The target is the recombinase XerC from Betaproteobacteria, possibly a single domain of it.

Target sequence: MENHMLRYLTPEERKRLFKAAGQSNDIYARRDSAIIRGLYFSAERVGEFALMTVGDAEAALADKYHFIPKENRKGGKRDHSVYVTLGLSKALRDLLEIRILITGEEKPAKTAPLLVSRQSTDRPMTVRSIELRLKKWAIAAGLTDKFSPHWLRHTRAIDIMRRSKAADPRGVVKAALGHNSIASTGVYTGVLREDVENTLDDLDRHQGNRITRAELRRRFDRRHNDD

Starting binder, a nanobody numbered sequentially along its chain: QVQLVESGGGLVQAGGSLRLSCTASGRTFEDLAFAWFRQAPGKERDRVSAIASTGGVTWYHDSVKGRFTISRDNAKNTVYLQMNSLKPEDTAVYYCAAILLKWGPDSDYLRYWGQGTQVTVSS

Computed backbone of the complex, before any changes:
Amino acid sequence: MENHMLRYLTPEERKRLFKAAGQSNDIYARRDSAIIRGLYFSAERVGEFALMTVGDAEAALADKYHFIPKENRKGGKRDHSVYVTLGLSKALRDLLEIRILITGEEKPAKTAPLLVSRQSTDRPMTVRSIELRLKKWAIAAGLTDKFSPHWLRHTRAIDIMRRSKAADPRGVVKAALGHNSIASTGVYTGVLREDVENTLDDLDRHQGNRITRAELRRRFDRRHNDD
Amino acid sequence: QVQLVESGGGLVQAGGSLRLSCTASGRTFEDLAFAWFRQAPGKERDRVSAIASTGGVTWYHDSVKGRFTISRDNAKNTVYLQMNSLKPEDTAVYYCAAILLKWGPDSDYLRYWGQGTQVTVSS
Repeated sequence: MENHMLRYLTPEERKRLFKAAGQSNDIYARRDSAIIRGLYFSAERVGEFALMTVGDAEAALADKYHFIPKENRKGGKRDHSVYVTLGLSKALRDLLEIRILITGEEKPAKTAPLLVSRQSTDRPMTVRSIELRLKKWAIAAGLTDKFSPHWLRHTRAIDIMRRSKAADPRGVVKAALGHNSIASTGVYTGVLREDVENTLDDLDRHQGNRITRAELRRRFDRRHNDD
Repeated sequence: QVQLVESGGGLVQAGGSLRLSCTASGRTFEDLAFAWFRQAPGKERDRVSAIASTGGVTWYHDSVKGRFTISRDNAKNTVYLQMNSLKPEDTAVYYCAAILLKWGPDSDYLRYWGQGTQVTVSS
């Protein structure tokens, strides 16, 4: 009995889920596929992902990090920077292009939502809407109707634990998911951050230059305070 | 700079079919997303269908969904709009548009237009 007590996907279940929405030529199905991939590769909470603006996505592609300010995080204690692997990069590029195709807007405001409502393209998708659509794809993929976006975040954490070559895979998981308890100690250093980057790249086969957390905060502030 | 040449328009009876073609030049075809627009007399230009630069990802206006199919052939630098079950309401000048996608610090999505091709559907 798969998933009675478990809140994650096996590799086969993940592949089925990715394929279910991704094989359709319908643009909203392809948007859902990109959201599924984005949530998995970023390990972000759905609420954090849903708040992403066009400018945030563009900056994430350029900076190789998606910056999530503490104000947008559950608990609100620390900023979090999500390393943009090849998988996440592809998902973000797909979402930006799909947004253009849905809206017809080539030059949206940088503060415009990345994920737009089908009913009104000047409004973001709600978290509830994302949950409902992803559940429909999970059911179509032969998964339990108890699926929620949190399963993708948990699956990413488990995949890191299983495949990380770092001396402390739990440290990699906590850094990738932005858990506050690890950040309050001296355990995380630049060396550990490099382990997170290398582990995530090894999973998704990507490598890139490292930008500081302070610079990511400064770039976020400039995008959102451009007066 | 991108140049677009449409072809395949014409006169057809209701229920008939036409295939529009749009051949692009001047830039790498794989960097371009495409859309078809139409403009009936006295009306604004409306977006009918779109296809992503990677192909496979398509969008259709509700009024044409199920009847029109957009596709692209990268080897021929050509985008197609297959129009089936045509209605008199589909009568318009059809325009191909290309959207150049630039990812980076100055992300800018430039739109280019073809000259248009007339589609007339008689009842």

All structures and binding effects described here come from computation, and none has been measured.

What happens when the binder's Ala50 goes to Ser and Ser53 to Ala, both in CDR2?

Result: The modelled interface deteriorates sharply, and the starting design remains the running best. Ala50 only grazes the target's Leu101, while Ser53 hydrogen-bonds to the target's Glu97 through both backbone and side chain. The variant cannot be placed reliably on the target. Losing the Ser53 hydroxyl is a plausible cause, but the swaps are not tested separately.

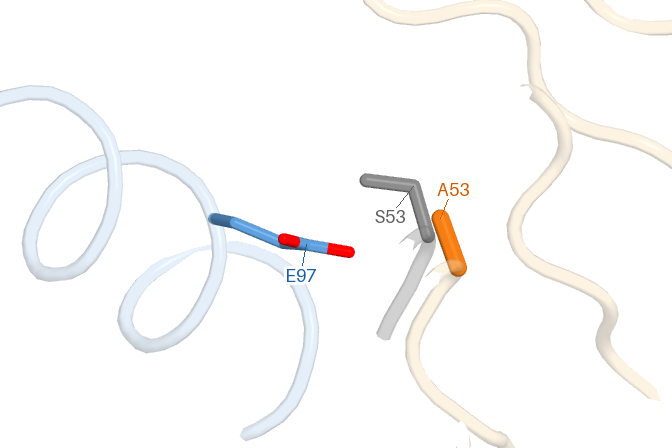
Ser53 to Ala beside the target's Glu97, with the old side chain gray, the new one orange and target residues blue. Throughout, dashed lines are the polar contacts of just the one model drawn; the discussion ignores those that don't recur across predictions.

How does the binder fare with Ile99 to Leu in CDR3?

Result: The variant is superior by the score and becomes the running best. Ile99 rests against the target's Glu106. Leucine keeps that contact and also reaches the target's Ile100, while the binder's Tyr109 picks up the target's Lys107. Branching farther from the backbone seems to fit the same hydrophobic bulk better.

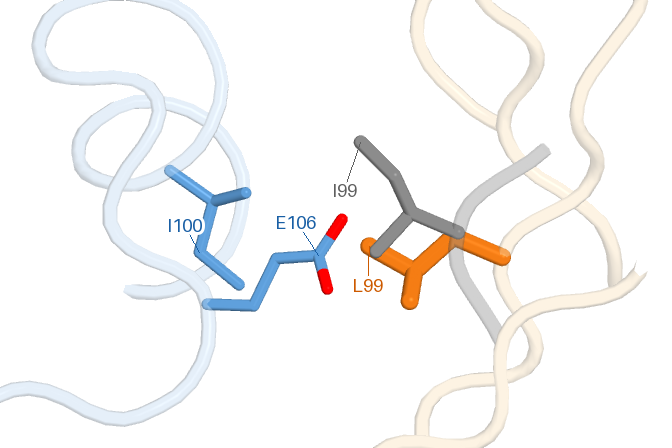
Ile99 to Leu with the target's Ile100 and Glu106.

What follows from Val57 to Ile in the binder's CDR2, together with Arg111 to Phe in CDR3?

Result: The pair is predicted to be very harmful and is dropped. Residue 57 lies against the target's Ile27 and Arg30 either way. Phe111 touches the target's Ile100 and Glu106 but cannot form arginine's salt bridge to Glu106, which the binder's Leu99 also stops touching. New contacts elsewhere, including some from framework Arg47, do not compensate. The lost charge is a suspect, though either swap could contribute.

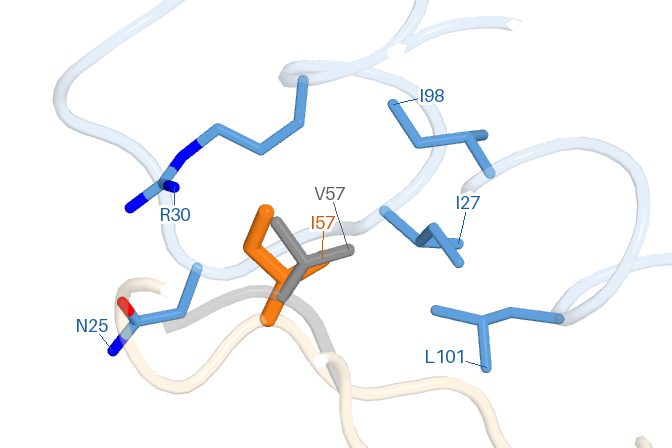
Val57 to Ile near the target's Ile27, Arg30 and Ile98.

How do Leu101 to Ser and Arg111 to Lys affect the binder's CDR3?

Result: The modelled interface deteriorates, so the running best stands. The binder's Leu101 sits against the target's Glu97 and Ile100, whereas serine only brushes Arg93. Lys111 keeps the positive charge but finds no stable partner in place of the salt bridge to the target's Glu106. The whole binder also shifts, making the blame hard to divide.

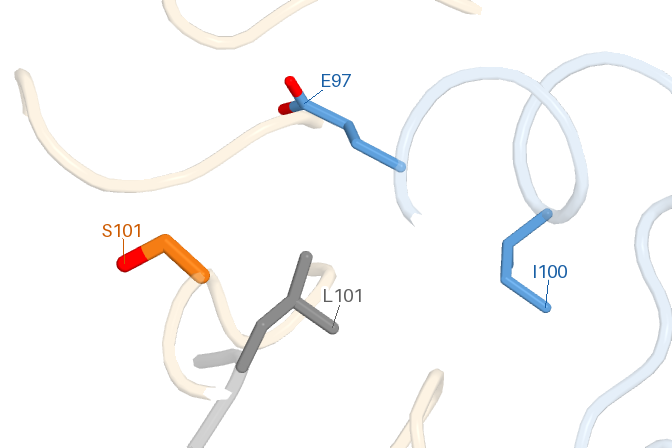
Leu101 to Ser with the target's Glu97 and Ile100.

What if the binder takes Tyr109 to Phe and Arg111 to Pro, both in CDR3?

Result: This step is far inferior by the score and is discarded. Tyr109 hydrogen-bonds to the target's Glu58 and lies against Ile100, Glu106 and Lys107. Phenylalanine retains only Glu106, and Pro111 makes no lasting contact. Polar links to both target glutamates vanish together, which probably accounts for much of the loss.

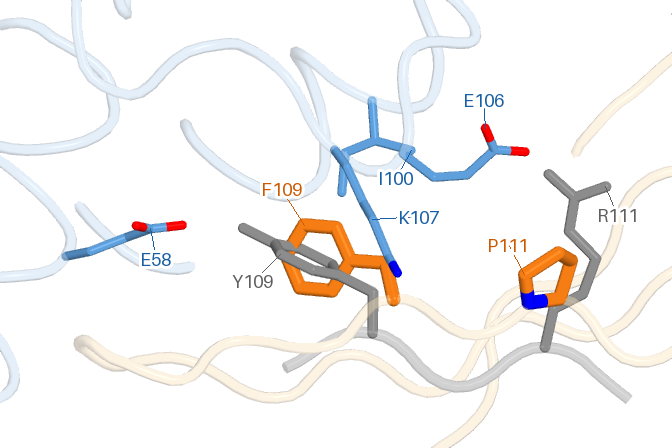
Tyr109 to Phe and Arg111 to Pro with the target's Glu58, Ile100, Glu106 and Lys107.

What is the effect of Thr54 to Leu in the binder's CDR2?

Result: The swap is predicted to be harmless but brings no gain, and it is not kept. Threonine skims the target's Lys90, Asp94 and Glu97, while leucine settles against Asp94 and Glu97. A hydrophobic group presumably earns little by touching acidic residues.

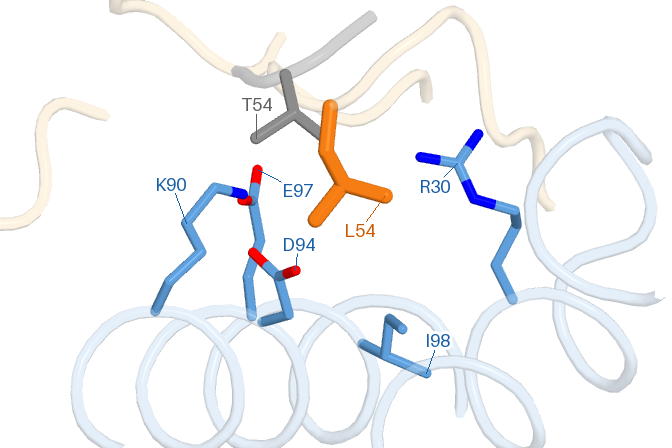
Thr54 to Leu near the target's Lys90, Asp94 and Glu97.

How does the binder respond to Arg111 to Gln on its own?

Result: The variant is inferior by the score, and arginine stays. Glutamine still reaches the target's Glu106, but a neutral hydrogen bond replaces the salt bridge. This single swap suggests that charge matters here. Since lysine failed to hold the contact earlier, arginine's reach and broad guanidinium group probably matter too.

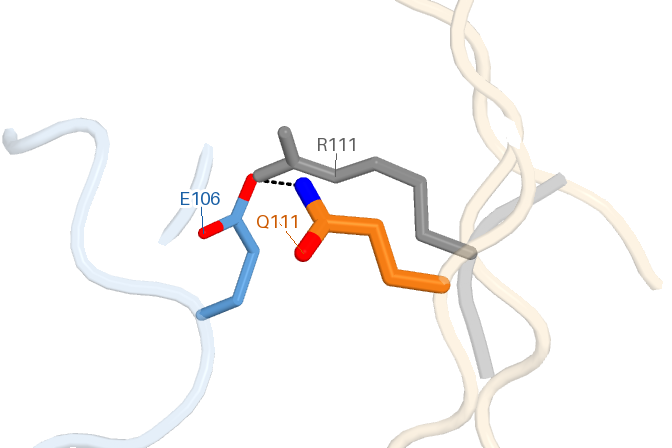
Arg111 to Gln with the target's Glu106.

What comes of Thr58 to Ile in the binder's CDR2, with Tyr109 to Trp in CDR3?

Result: The modelled interface deteriorates greatly, and neither swap is kept. Residue 58 hardly meets the target's Asn25 and Ile27 in either form. Trp109 preserves the contacts with the target's Ile100, Glu106 and Lys107, but trades the Glu58 hydrogen bond for one to the Glu106 backbone. The binder's Leu99 also loses Glu106. The larger ring may be a poor substitute, although Ile58 cannot be ruled out.

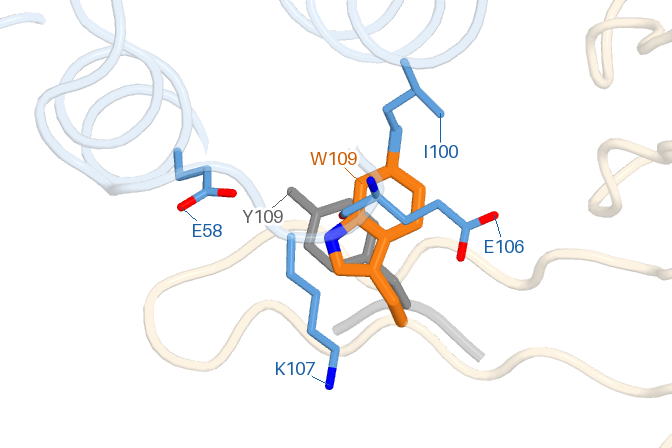
Tyr109 to Trp with the target's Glu58, Ile100, Glu106 and Lys107.

What does Tyr109 to Phe do to the binder by itself?

Result: It is predicted to be harmful, so tyrosine stays. The ring still meets the target's Ile100, Glu106 and Lys107, and only the hydrogen bond to Glu58 disappears. That points to the tyrosine hydroxyl as a useful part of the interface.

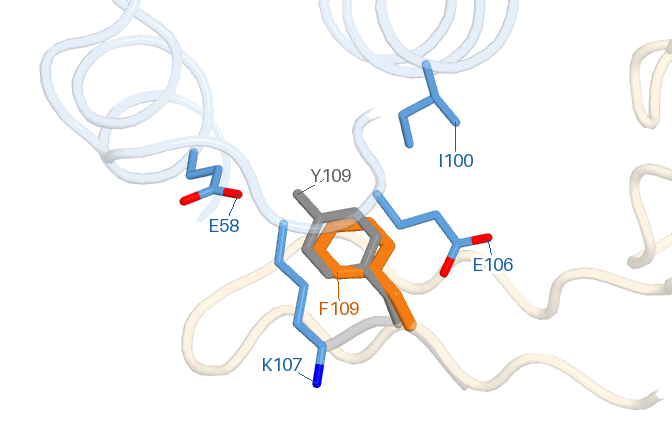
Tyr109 to Phe with the target's Glu58, Ile100, Glu106 and Lys107.

What happens with Ser53 to Thr in the binder's CDR2?

Result: The modelled interface improves, and this variant takes over as the running best. Threonine keeps serine's backbone and side-chain hydrogen bonds to the target's Glu97 and adds close contact with that residue. Its extra methyl group appears to fill space without sacrificing the hydroxyl.

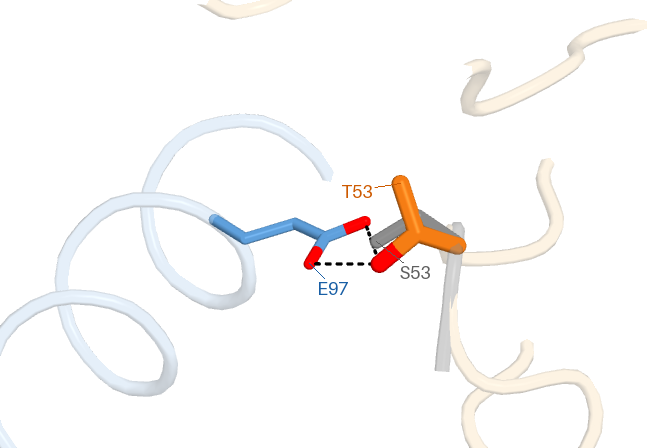
Ser53 to Thr with the target's Glu97.

How does the binder fare with Tyr109 to Phe alongside Arg111 to Tyr?

Result: The combination is predicted to be strongly harmful and is set aside. Phe109 loses the target's Glu58 and Lys107, and Tyr111 touches Glu106 without a salt bridge. The binder's Leu99 also leaves the target's Ile100 and Glu106. Each polar link proved costly to lose alone, so both losses probably contribute.

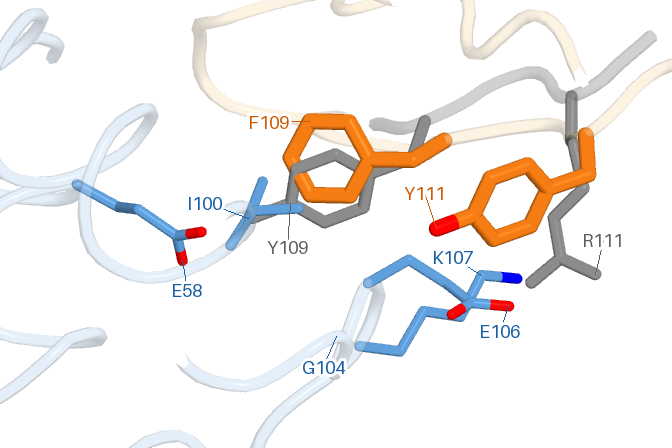
Tyr109 to Phe and Arg111 to Tyr with the target's Glu58, Ile100, Glu106 and Lys107.

What follows from Gly56 to Tyr in the binder's CDR2 and Trp103 to Gln in CDR3?

Result: By the score, the variant is greatly inferior, and the running best holds. Gly56 lies at the fringe of the target's Ser24, Asn25 and Arg30, while Trp103 covers Leu61, Arg93 and Leu96. After the swaps, no dependable binding arrangement emerges. Tyrosine might crowd the interface, or glutamine might be too polar for the target's leucines.

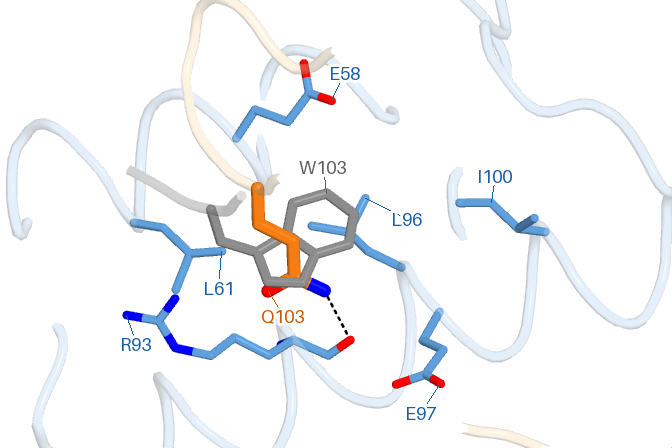
Trp103 to Gln near the target's Leu61, Arg93 and Leu96.

What is the effect of Ala52 to Tyr in the binder's CDR2?

Result: The modelled interface deteriorates severely, and alanine stays. Its methyl group sits directly against the target's Glu97, on a helix. With tyrosine the binder's placement becomes uncertain, most likely because there is no room for a large ring.

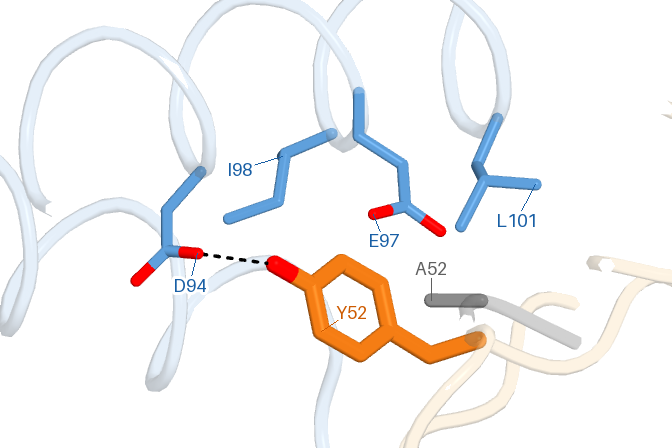
Ala52 to Tyr near the target's Asp94, Glu97, Ile98 and Leu101.

How does Gly104 to Leu play out in the binder's CDR3?

Result: The swap is predicted to be very harmful and is not adopted. Glycine makes only faint contact with the target's Glu58 and Ala62, and leucine with Glu58 alone. The contacts do not explain the loss, though the loop may need a backbone shape that glycine adopts more easily.

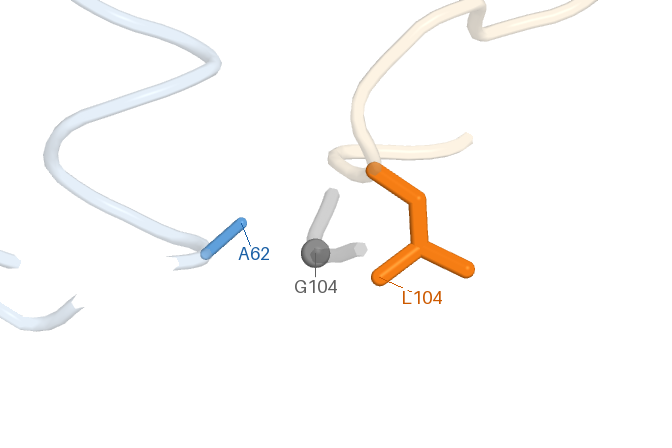
Gly104 to Leu near the target's Ala62.

What if the binder's Trp103, in CDR3, goes to Phe?

Result: The modelled interface is about level with the running best, which keeps tryptophan. Phenylalanine meets the same target residues, Leu61, Arg93 and Leu96. A smaller aromatic ring seems sufficient for this largely hydrophobic patch.

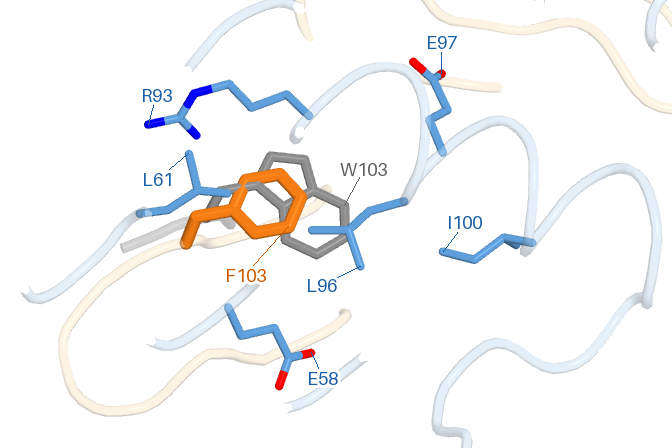
Trp103 to Phe with the target's Leu61, Arg93 and Leu96.

What comes of Ala33 to Leu in the binder's CDR1?

Result: This swap is predicted to be helpful and joins the running best. Alanine scarcely reaches the target's Glu97, whereas leucine extends to Glu97, Ile100 and Leu101, apparently filling a gap beside the helix's hydrophobic face. The binder's Gly56 backbone also gains a hydrogen bond to the target's Arg30, and Tyr109 presses closer to the target's Glu58.

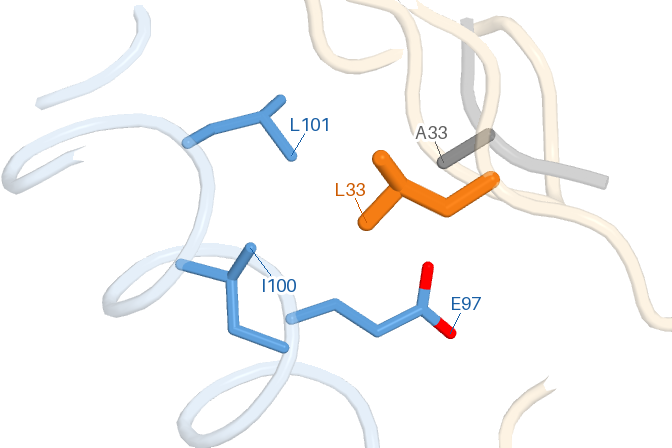
Ala33 to Leu with the target's Glu97, Ile100 and Leu101.

How does the binder respond to Trp103 to Phe combined with Ser107 to Glu, both in CDR3?

Result: The variant is superior by the score, and both swaps enter the running best. Phe103 keeps the target's Glu58, Leu61 and Leu96 but lets go of Arg93. Ser107 touches the target's Glu58, while Glu107 forms a salt bridge with Lys110 despite sitting near Glu58's like charge. The binder's Thr54 gains a hydrogen bond to the target's Lys90, and the Gly56 bond is lost. Phe103 made little difference earlier, which hints at the new salt bridge as the cause, but Glu107 is never tested alone.

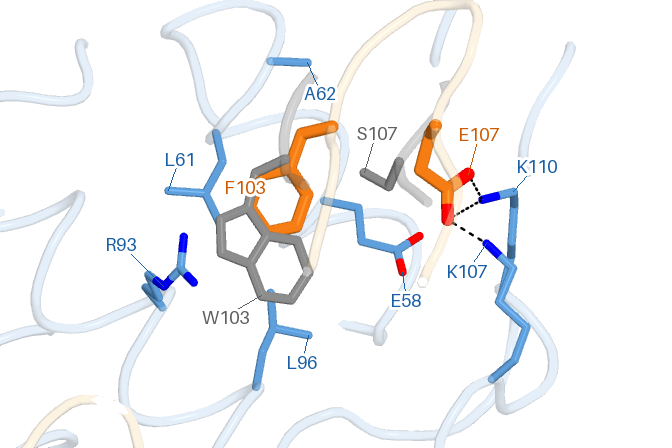
Trp103 to Phe and Ser107 to Glu with the target's Glu58, Leu61, Leu96 and Lys110.

That design is the best overall, far superior to the start by the score and with a confidently predicted interface. It carries Ala33 to Leu, Ser53 to Thr, Ile99 to Leu, Trp103 to Phe and Ser107 to Glu.

Final sequence: QVQLVESGGGLVQAGGSLRLSCTASGRTFEDLLFAWFRQAPGKERDRVSAIATTGGVTWYHDSVKGRFTISRDNAKNTVYLQMNSLKPEDTAVYYCAALLLKFGPDEDYLRYWGQGTQVTVSS

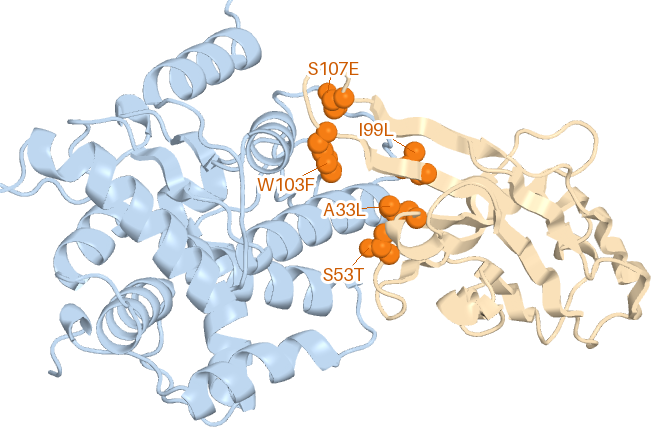
The whole final complex, with the target pale blue, the binder pale orange and side chains that differ from the start as orange spheres.

The predictions favor a binder that fits closely along the target helix bearing Glu97, Ile100 and Leu101. That means leucines at binder positions 33 and 99, a small residue at 52, and threonine at 53 to hydrogen-bond with Glu97. Either tryptophan or phenylalanine at 103 suits the target's Leu61 and Leu96. Around these contacts, the models favor Tyr109 for its hydroxyl bond to the target's Glu58 and Arg111 for its salt bridge to the target's Glu106. Glu107 facing the target's Lys110 is a less certain asset. The predictions argue against bulk at binder position 52, against leucine in place of Gly104, and against giving up the polar links at 109 and 111, even when the replacement still touches the target.